The target was a phage tail assembly protein from Pseudomonadota, or possibly one domain of it. The site was mostly helical and took in a middle segment of the chain and much of its C-terminal portion.

Target sequence: MTKPIKQIASVTLEAPVIRGEQTIEVVELRRPQAGELRGLSLSDLLNMEVTAVIKLLPRISTPALLEQEVAALEPQDLVSIAAEIAGFLLPKSALEAGFQTA

Starting nanobody: QVQLVESGGGLVQAGGSLRLSCTASGRTFEIQITAWFRQAPGKERDRVSAITWRLDRIWYHDSVKGRFTISRDNAKNTVYLQMNSLKPEDTAVYYCAAALGLLVTSESDFDYWGQGTQVTVSS

Structure prediction before any mutation:
């Protein structure tokens, strides 16, 4: 029996995004497809590189965040989001493969 | 900045158990991986185990699989290493280390290190 691949993650923001009368408290992230990664380094995303996360998040978030909204997130919220993105990209065996071969 | 403090080392007879703790302080939200390393006298520092803080990824060196268990308590910013069925060859200074990224292959990828805690296993 094969476990399903995680397709969606949710992050509750410590500092909600205010958009006029709308308050965004939870950001839903979906697993990116290859086209959505265009122009971005997978290594940068796995290392929590801020510019890469700011560019990717509008493509995969629900509600879709603007780059300026992503750039204004509290650092702790940005790291939480980046970690969920890395979870979509990181193979389940990544630690084993890295430490085993080194 | 991140600071790491190990505790729980000591002297134990072969077959015994110890639990090491690694408590992080400072900008702990930046930590992605905490790993345990150990260094016996006259030997190179070697990898023991690693755990991710936000993903479900754990690694064990083959020499400790089945005997050691790594775990975390995010609320306490603490990683534990439960060491059971200890052998004299487990004698070493144990270090915890933290990495800020998920791509790790060697100790050079770890940015923050604790002071180390001595574990001595007598026969």
């Amino acid at each position: 029996m094969t476990k399903p691949i995680k397709q969606i993650a949710s992050v509750t923001l410590e500092a909600p995004v205010i958009r006029g009368e709308q308050t965004i408290e939870v950001v839903e992230l979906r697993r990116p497809q290859a086209g959505e990664l265009r122009g971005l380094s997978l290594s940068d995303l796995l290392n929590m590189e801020v510019t890469a996360v700011i560019k990717l998040l509008p493509r995969i978030s629900t509600p879709a965040l603007l780059e300026q909204e992503v750039a204004a997130l509290e650092p702790q919220d940005l790291v939480s989001i980046a970690a969920e993105i890395a979870g979509f990209l990181l193979p389940k065996s990544a630690l084993e493969a890295g430490f085993q071969t080194a | 900045q991140v600071q790491l403090v190990e505790s729980g080392g000591g002297l134990v007879q072969a077959g015994g158990s110890l639990r090491l703790s690694c408590t992080a302080s400072g900008r702990t939200f930046e930590i992605q991986i905490t790993a345990w390393f150990r260094q016996a006298p006259g030997k190179e520092r070697d990898r023991v185990s690693a755990i991710t803080w936000r993903l479900d990824r754990i690694w064990y060196h083959d020499s400790v699989k089945g005997r050691f268990t790594i775990s975390r308590d995010n609320a306490k910013n603490t990683v534990y290493l439960q060491m059971n069925s200890l052998k004299p060859e487990d004698t070493a200074v144990y270090y915890c280390a933290a990495a800020l990224g998920l791509l790790v292959t060697s100790e050079s990828d770890f940015d923050y290190w604790g002071q180390g805690t001595q574990v001595t296993v007598s026969s």

All structures and binding effects described here came from computational prediction, and none was measured in a laboratory. Numbering is sequential along each chain, with no antibody scheme applied. Each mutant was made from the running best, initially the starting nanobody, which had no reliable placement on the target.

The first mutant carried A35M in CDR1, where Ala35 had no assignable contacts. The binder bearing it was predicted to perform like the running best and was set aside. Its placement stayed uncertain, so no contacts explained the result.

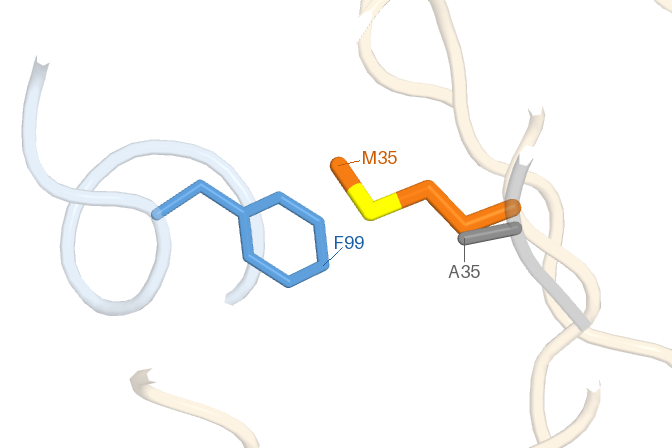
A35M beside target Phe99, with the old side chain in gray, the new one in orange and the target in blue. These views use one predicted model apiece and draw its polar contacts as dashes; some don't hold up in repeat predictions, and the text doesn't count them.

R54P in CDR2 and L103G in CDR3 replaced two residues without established partners. This variant was expected to bind less strongly. It too lacked a dependable pose; proline restricts a backbone and glycine loosens it, but neither could be singled out.

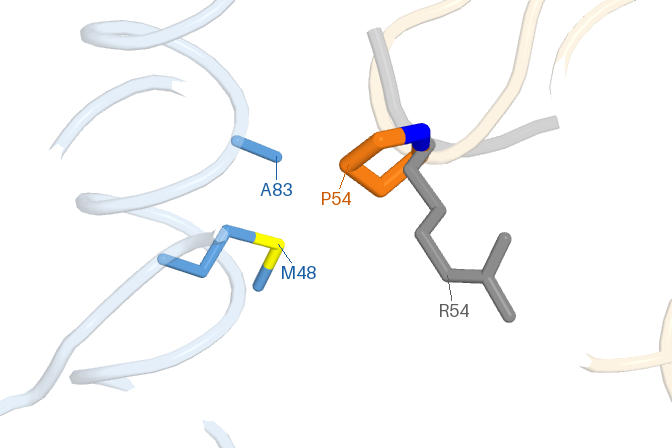
R54P with target Met48 and Ala83, the old binder laid onto the new pose.

S106R put a long, positive side chain in place of CDR3 Ser106, whose contacts were also unknown. It made predicted binding about the same, left the placement unresolved and was not kept.

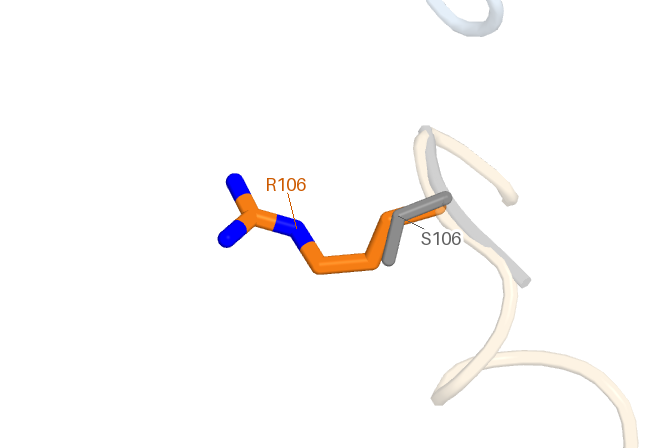
S106R, with no target residue near enough to draw.

L102Y and L103I changed neighboring CDR3 leucines that had no defined contacts. The computed verdict was an improved binder, which became the running best. Binder Tyr102 formed a backbone-to-backbone hydrogen bond with target Leu46 and lay against target Met48, Ala86 and Leu90, while binder Ile103 met target Ser43, Leu46 and Asn47. An aromatic ring spanning that nonpolar patch may have anchored the loop, though the mutations were not tested separately.

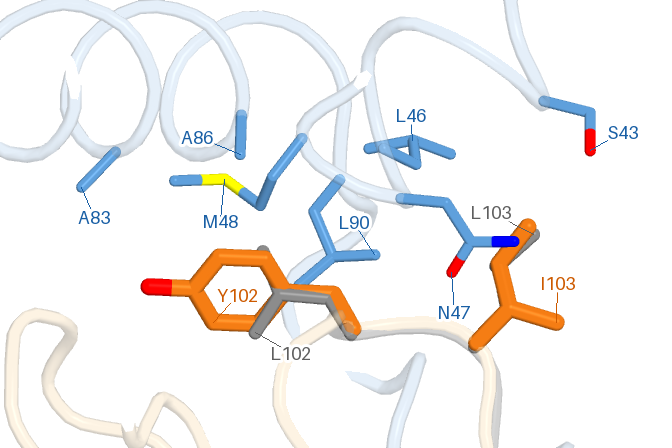
L102Y and L103I among target Ser43, Leu46, Asn47, Met48, Ala86 and Leu90.

R57T shortened CDR2 Arg57, which had hydrogen-bonded to the backbone of target Leu90, Pro91 and Lys92 and rested on Lys92 and Leu95. Predicted binding went up, and the mutation was carried forward. Thr57 touched only target Leu95. Binder framework residue Arg47 traded hydrogen bonds to the backbone of target Phe99 and Thr101 for one at Gln100, and settled against target Gln100 and Ala102. The smaller side chain perhaps let the target's C-terminal end fit more comfortably.

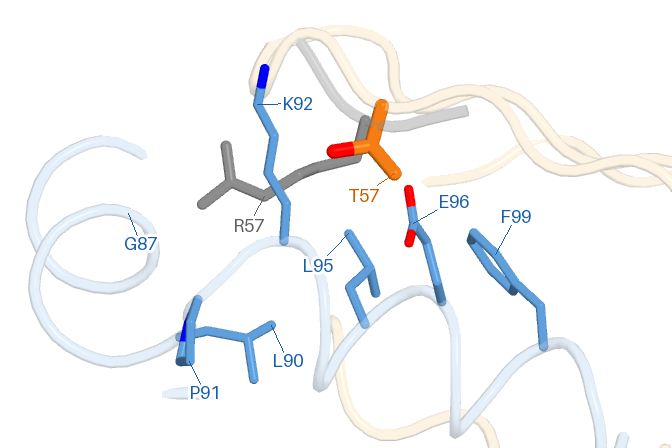
R57T with target Leu90, Pro91, Lys92 and Leu95.

L100V trimmed CDR3 Leu100, which had only grazed target Asn47 and Met48. The binder bearing it underperformed the running best in the prediction. Val100 brushed target Met48 alone, and binder Asp56 lost a backbone hydrogen bond with target Lys92. The leucine may have helped position the loops despite its light contact.

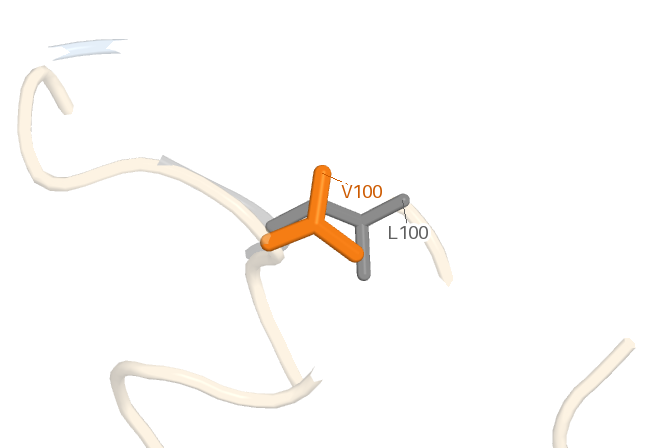
L100V, with no target residue within drawing range.

R54S and T57V altered CDR2, where Arg54 had leaned on target Ala83 and Thr57 on target Leu95. The variant was expected to bind less strongly. Ser54 scarcely reached target Ala83, Val57 contacted target Lys92 and Leu95, and binder Asp56 again lost its hydrogen bond. Either the arginine's reach or the threonine's hydroxyl could have mattered.

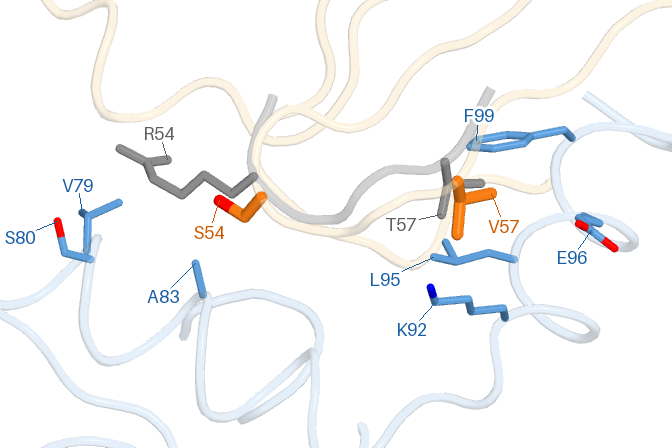
R54S and T57V with target Ala83, Lys92 and Leu95.

I103Y enlarged CDR3 Ile103, which had sat against target Ser43, Leu46 and Asn47 and made a backbone hydrogen bond with that asparagine. The mutation made modelled binding far weaker, and the binder could no longer be placed reliably. The ring was probably too bulky for a spot that suited a compact aliphatic side chain.

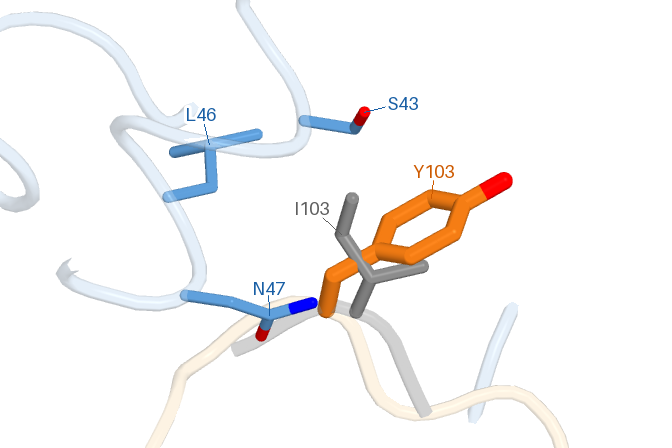
I103Y with target Ser43, Leu46 and Asn47.

A35M was tried again on the current running best, in which CDR1 Ala35 had no consistent target contact. The predicted verdict was an improved binder, and the mutation was kept. Met35 reached target Phe99 and Ala102, plausibly filling a nonpolar gap. Since the same mutation had earlier been neutral, its value seemed to depend on an interface already being in place.

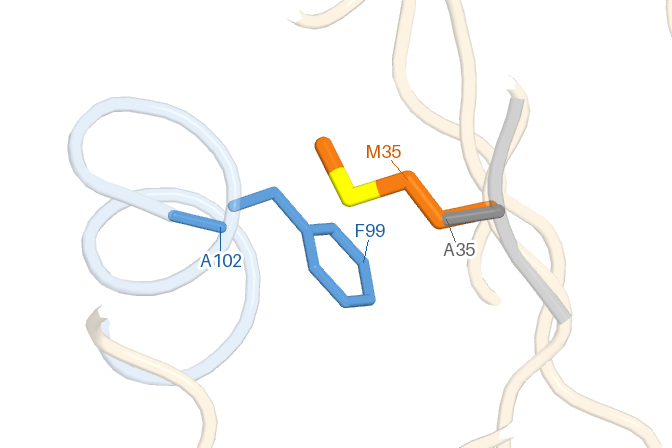
A35M with target Phe99 and Ala102.

S106F replaced CDR3 Ser106, which had skimmed target Thr101 and Ala102. Predicted binding stayed put, and serine was retained. Phe106 found no lasting partner. Binder Leu55 and Thr57 gained contacts with target Leu95 and Glu96, respectively, while binder Met35 lost target Ala102 and binder Arg47 lost target Gln100. These changes may have cancelled out.

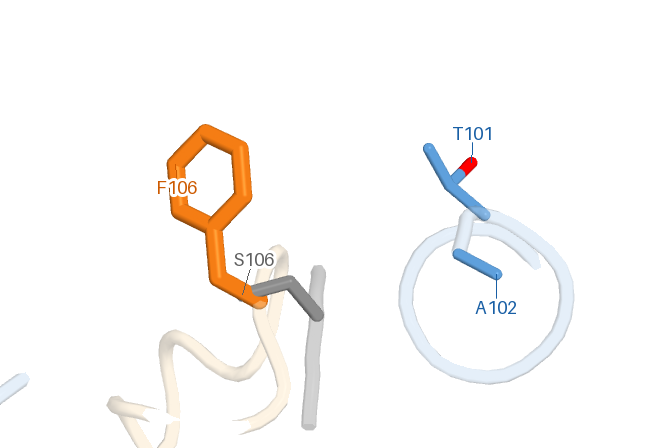
S106F with target Thr101 and Ala102.

I33Y in CDR1 and W59Y in CDR2 changed two residues lying against target Phe99, with Trp59 also covering target Gln100. The binder bearing both was predicted to fall far short of the running best. Tyr33 made only glancing contact with target Leu95 and Phe99, whereas Tyr59 met both and Glu96, hydrogen-bonding to that glutamate's backbone. Binder Phe29 lost target Pro75. The pair probably upset the fit around target Phe99 more than the new contacts could repay.

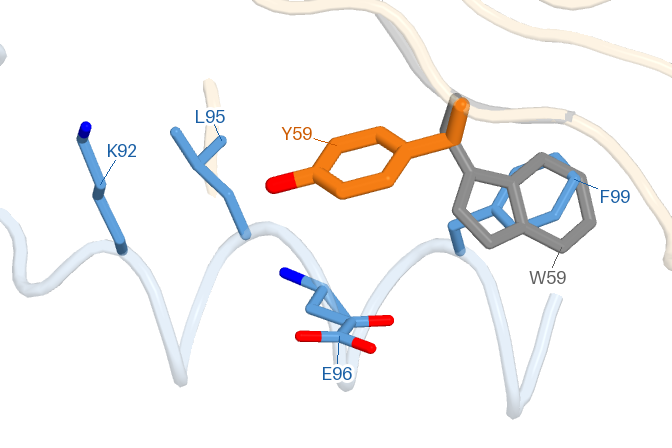
W59Y with target Lys92, Leu95, Glu96 and Phe99, the old binder laid onto the new pose.

T105S removed a methyl group from CDR3 Thr105, which had a backbone hydrogen bond with target Thr101. The variant was expected to bind about as strongly and was not adopted. Ser105 kept the bond, suggesting that the methyl contributed little.

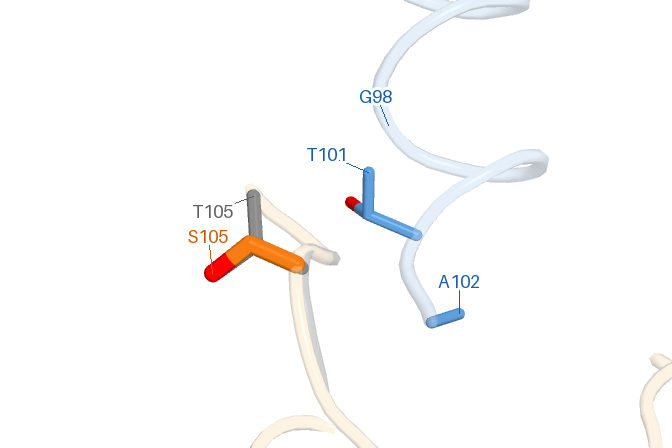
T105S with target Gly98, Thr101 and Ala102.

Q32Y and F110E replaced CDR1 Gln32, which had rested on target Met48, and CDR3 Phe110, which had just reached target Ala102. Together they made computed binding much weaker, with no trustworthy pose remaining. Crowding by the tyrosine or a charge in place of the phenylalanine could have been responsible, but there were no contacts to decide between them.

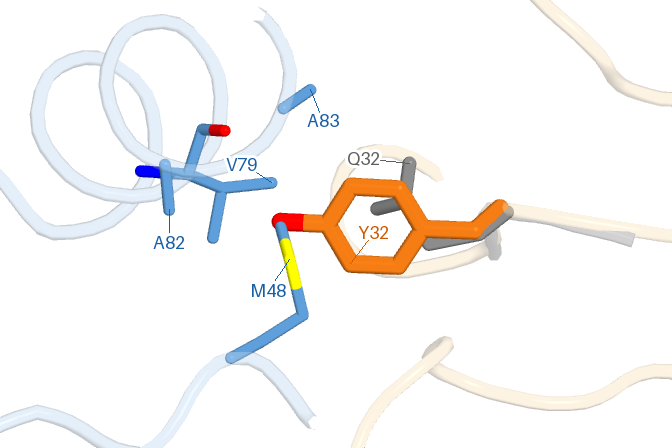
Q32Y with target Met48, Val79, Ala82 and Ala83, the variant laid onto the earlier design's pose.

F29S and D56E changed CDR1 Phe29, which had covered target Pro75, Gln76 and Val79, and CDR2 Asp56, which had brushed target Lys92. The modelled verdict was a greatly impaired binder. Ser29 held no regular contact, while Glu56 still grazed target Lys92. Binder Tyr102 lost its hydrogen bond and its contact with target Met48, and binder Ile103 left target Ser43. Loss of an aromatic anchor seemed the likelier cause, though it was not isolated.

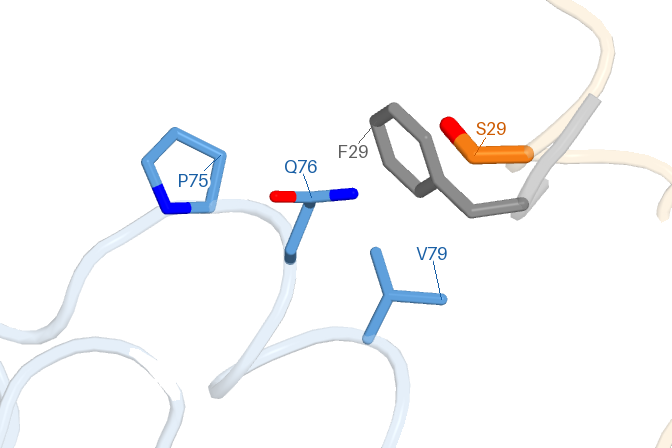
F29S with target Pro75, Gln76 and Val79.

T57L and W59K fell in CDR2, where Thr57 had by then been touching target Lys92 and Leu95, and Trp59 target Phe99 and Gln100. Predicted binding went down. The pose shifted, taking Leu57 to target Leu90. Lys59 formed a salt bridge with target Glu96, hydrogen-bonded to the backbone of target Lys92 and lay along target Leu95, Glu96 and Phe99. Binder Ile33 lost target Phe99 and binder Met35 lost target Ala102, so the polar gains apparently did not make up for disturbed nonpolar packing.

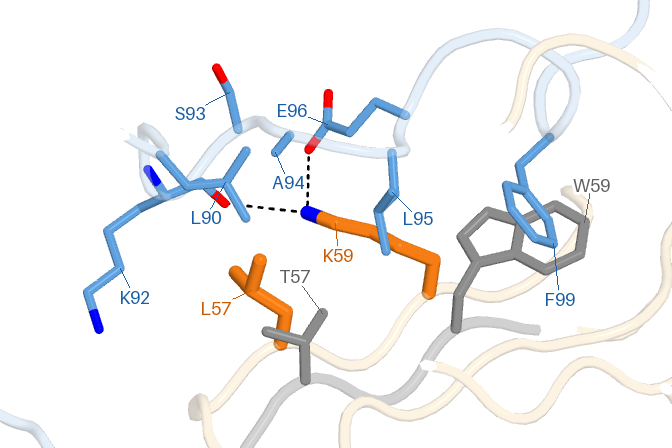
T57L and W59K with target Leu90, Lys92, Leu95, Glu96 and Phe99.

I33V in CDR1 and A50V in CDR2 shrank one neighbor of target Phe99 and enlarged another. The binder bearing them underperformed the running best by a wide predicted margin. Both valines still touched that ring, but binder Tyr102 lost its hydrogen bond and target Met48, and binder Ile103 lost target Ser43. Redistributing bulk around the ring may have displaced CDR3; the local contacts alone did not explain so large a drop.

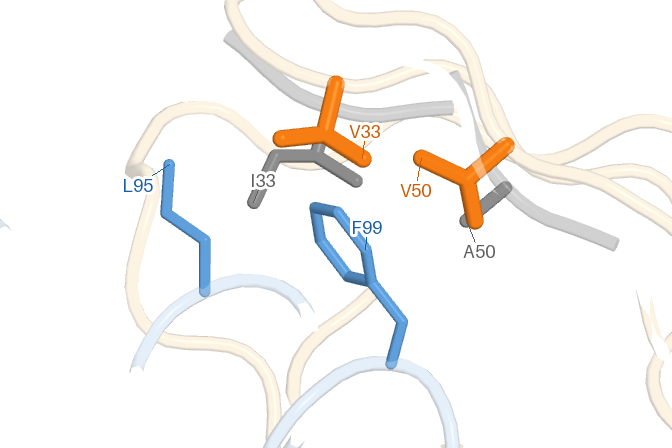
I33V and A50V with target Leu95 and Phe99.

G101V added a side chain to CDR3 Gly101, which had lightly touched target Leu46, Asn47 and Met48. It made predicted binding far weaker. Val101 pressed on target Asn47 and binder Arg54 gained a hydrogen bond to target Ser80, but binder Tyr102 lost its bond to target Leu46, and binder Ile103 its packing against target Ser43 and Asn47. Glycine's small size or backbone freedom probably allowed the loop's close approach.

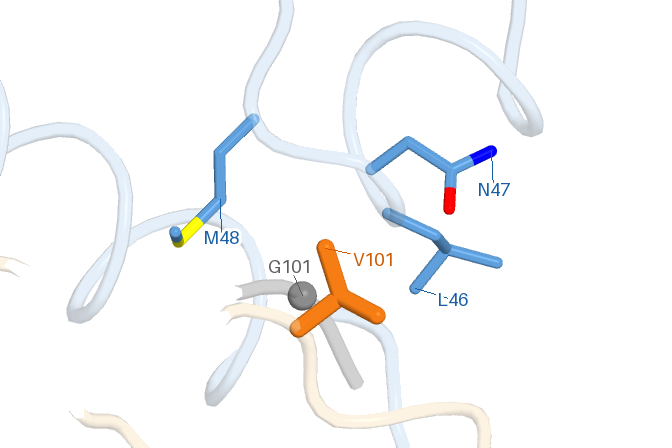
G101V with target Leu46, Asn47 and Met48.

F110V reduced CDR3 Phe110, whose only contact had been a faint one with target Ala102. Computed binding became much weaker with this mutation. Val110 had no persistent target partner, binder Met35 lost target Phe99 and Ala102, and binder Arg47 lost its hydrogen bond to target Gln100. The ring may have supported the binding surface from within the nanobody, which would also fit the mutant containing F110E.

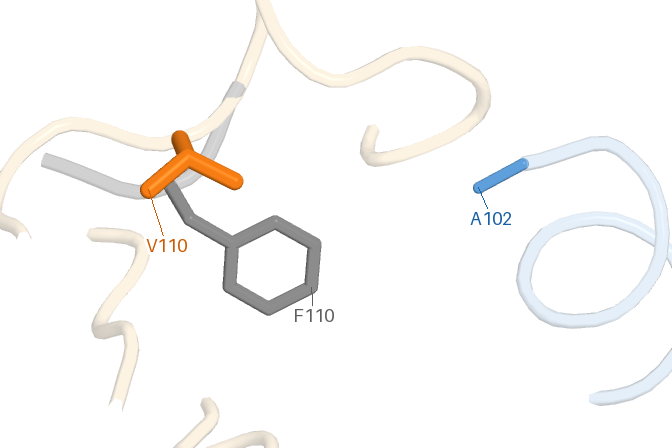
F110V with target Ala102.

I33G stripped the side chain from CDR1 Ile33, a partner of target Phe99, while T52I enlarged CDR2 Thr52, which had grazed target Leu95 and Phe99. The predicted verdict was a severely impaired binder, and it had no credible placement. A hollow beside target Phe99 or crowding by the new isoleucine was plausible, but neither could be confirmed.

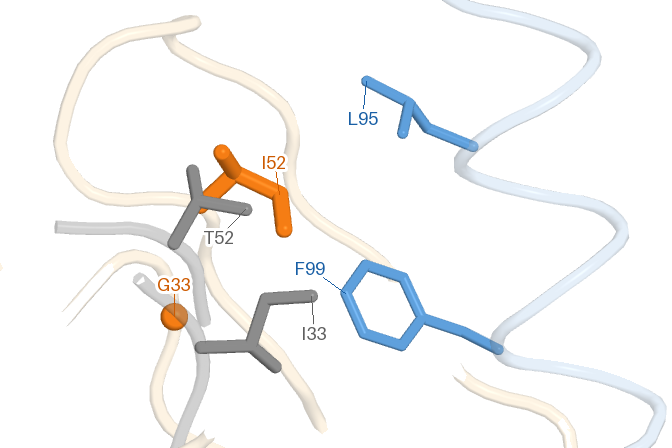
I33G and T52I with target Leu95 and Phe99.

The best design overall carried A35M, R57T, L102Y and L103I. It was predicted to bind far better than the starting nanobody, with moderate confidence in the modelled interface.

Final sequence: QVQLVESGGGLVQAGGSLRLSCTASGRTFEIQITMWFRQAPGKERDRVSAITWRLDTIWYHDSVKGRFTISRDNAKNTVYLQMNSLKPEDTAVYYCAAALGYIVTSESDFDYWGQGTQVTVSS

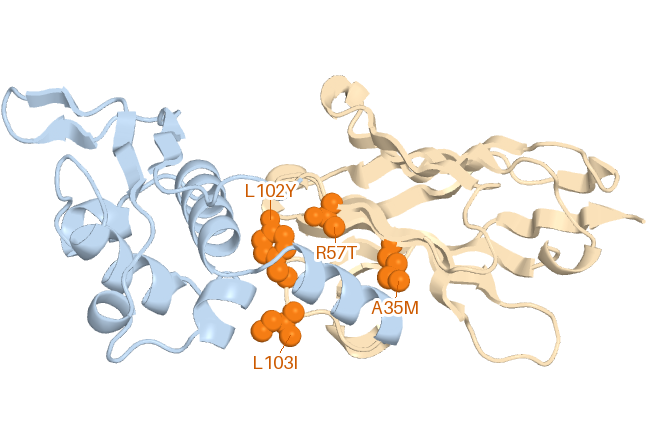
The whole final complex, with the target in pale blue, the binder in pale orange and the side chains that differ from the start as orange spheres.

The predictions favored a binder that held three largely nonpolar patches. For the patch around target Leu46, Met48 and Leu90, they favored a tiny Gly101, an aromatic Tyr102 and a compact Ile103 in CDR3, secured by backbone hydrogen bonds. Around target Phe99, they favored a fitted pocket of binder Ile33, Met35, Ala50, Trp59 and Val104, with a short Thr57 alongside and with binder Arg47 and Thr105 hydrogen-bonding to the target's C-terminal end. Over target Pro75, Gln76 and Val79, they favored keeping the binder's aromatic Phe29.

The predictions also favored retaining binder Leu100 and Phe110 despite their scant contacts, whereas binder positions 105 and 106 tolerated the substitutions tried. They weighed against added bulk at binder positions 101 and 103, against the paired mutations that resized the pocket for target Phe99, and against giving up its nonpolar packing for new polar bonds.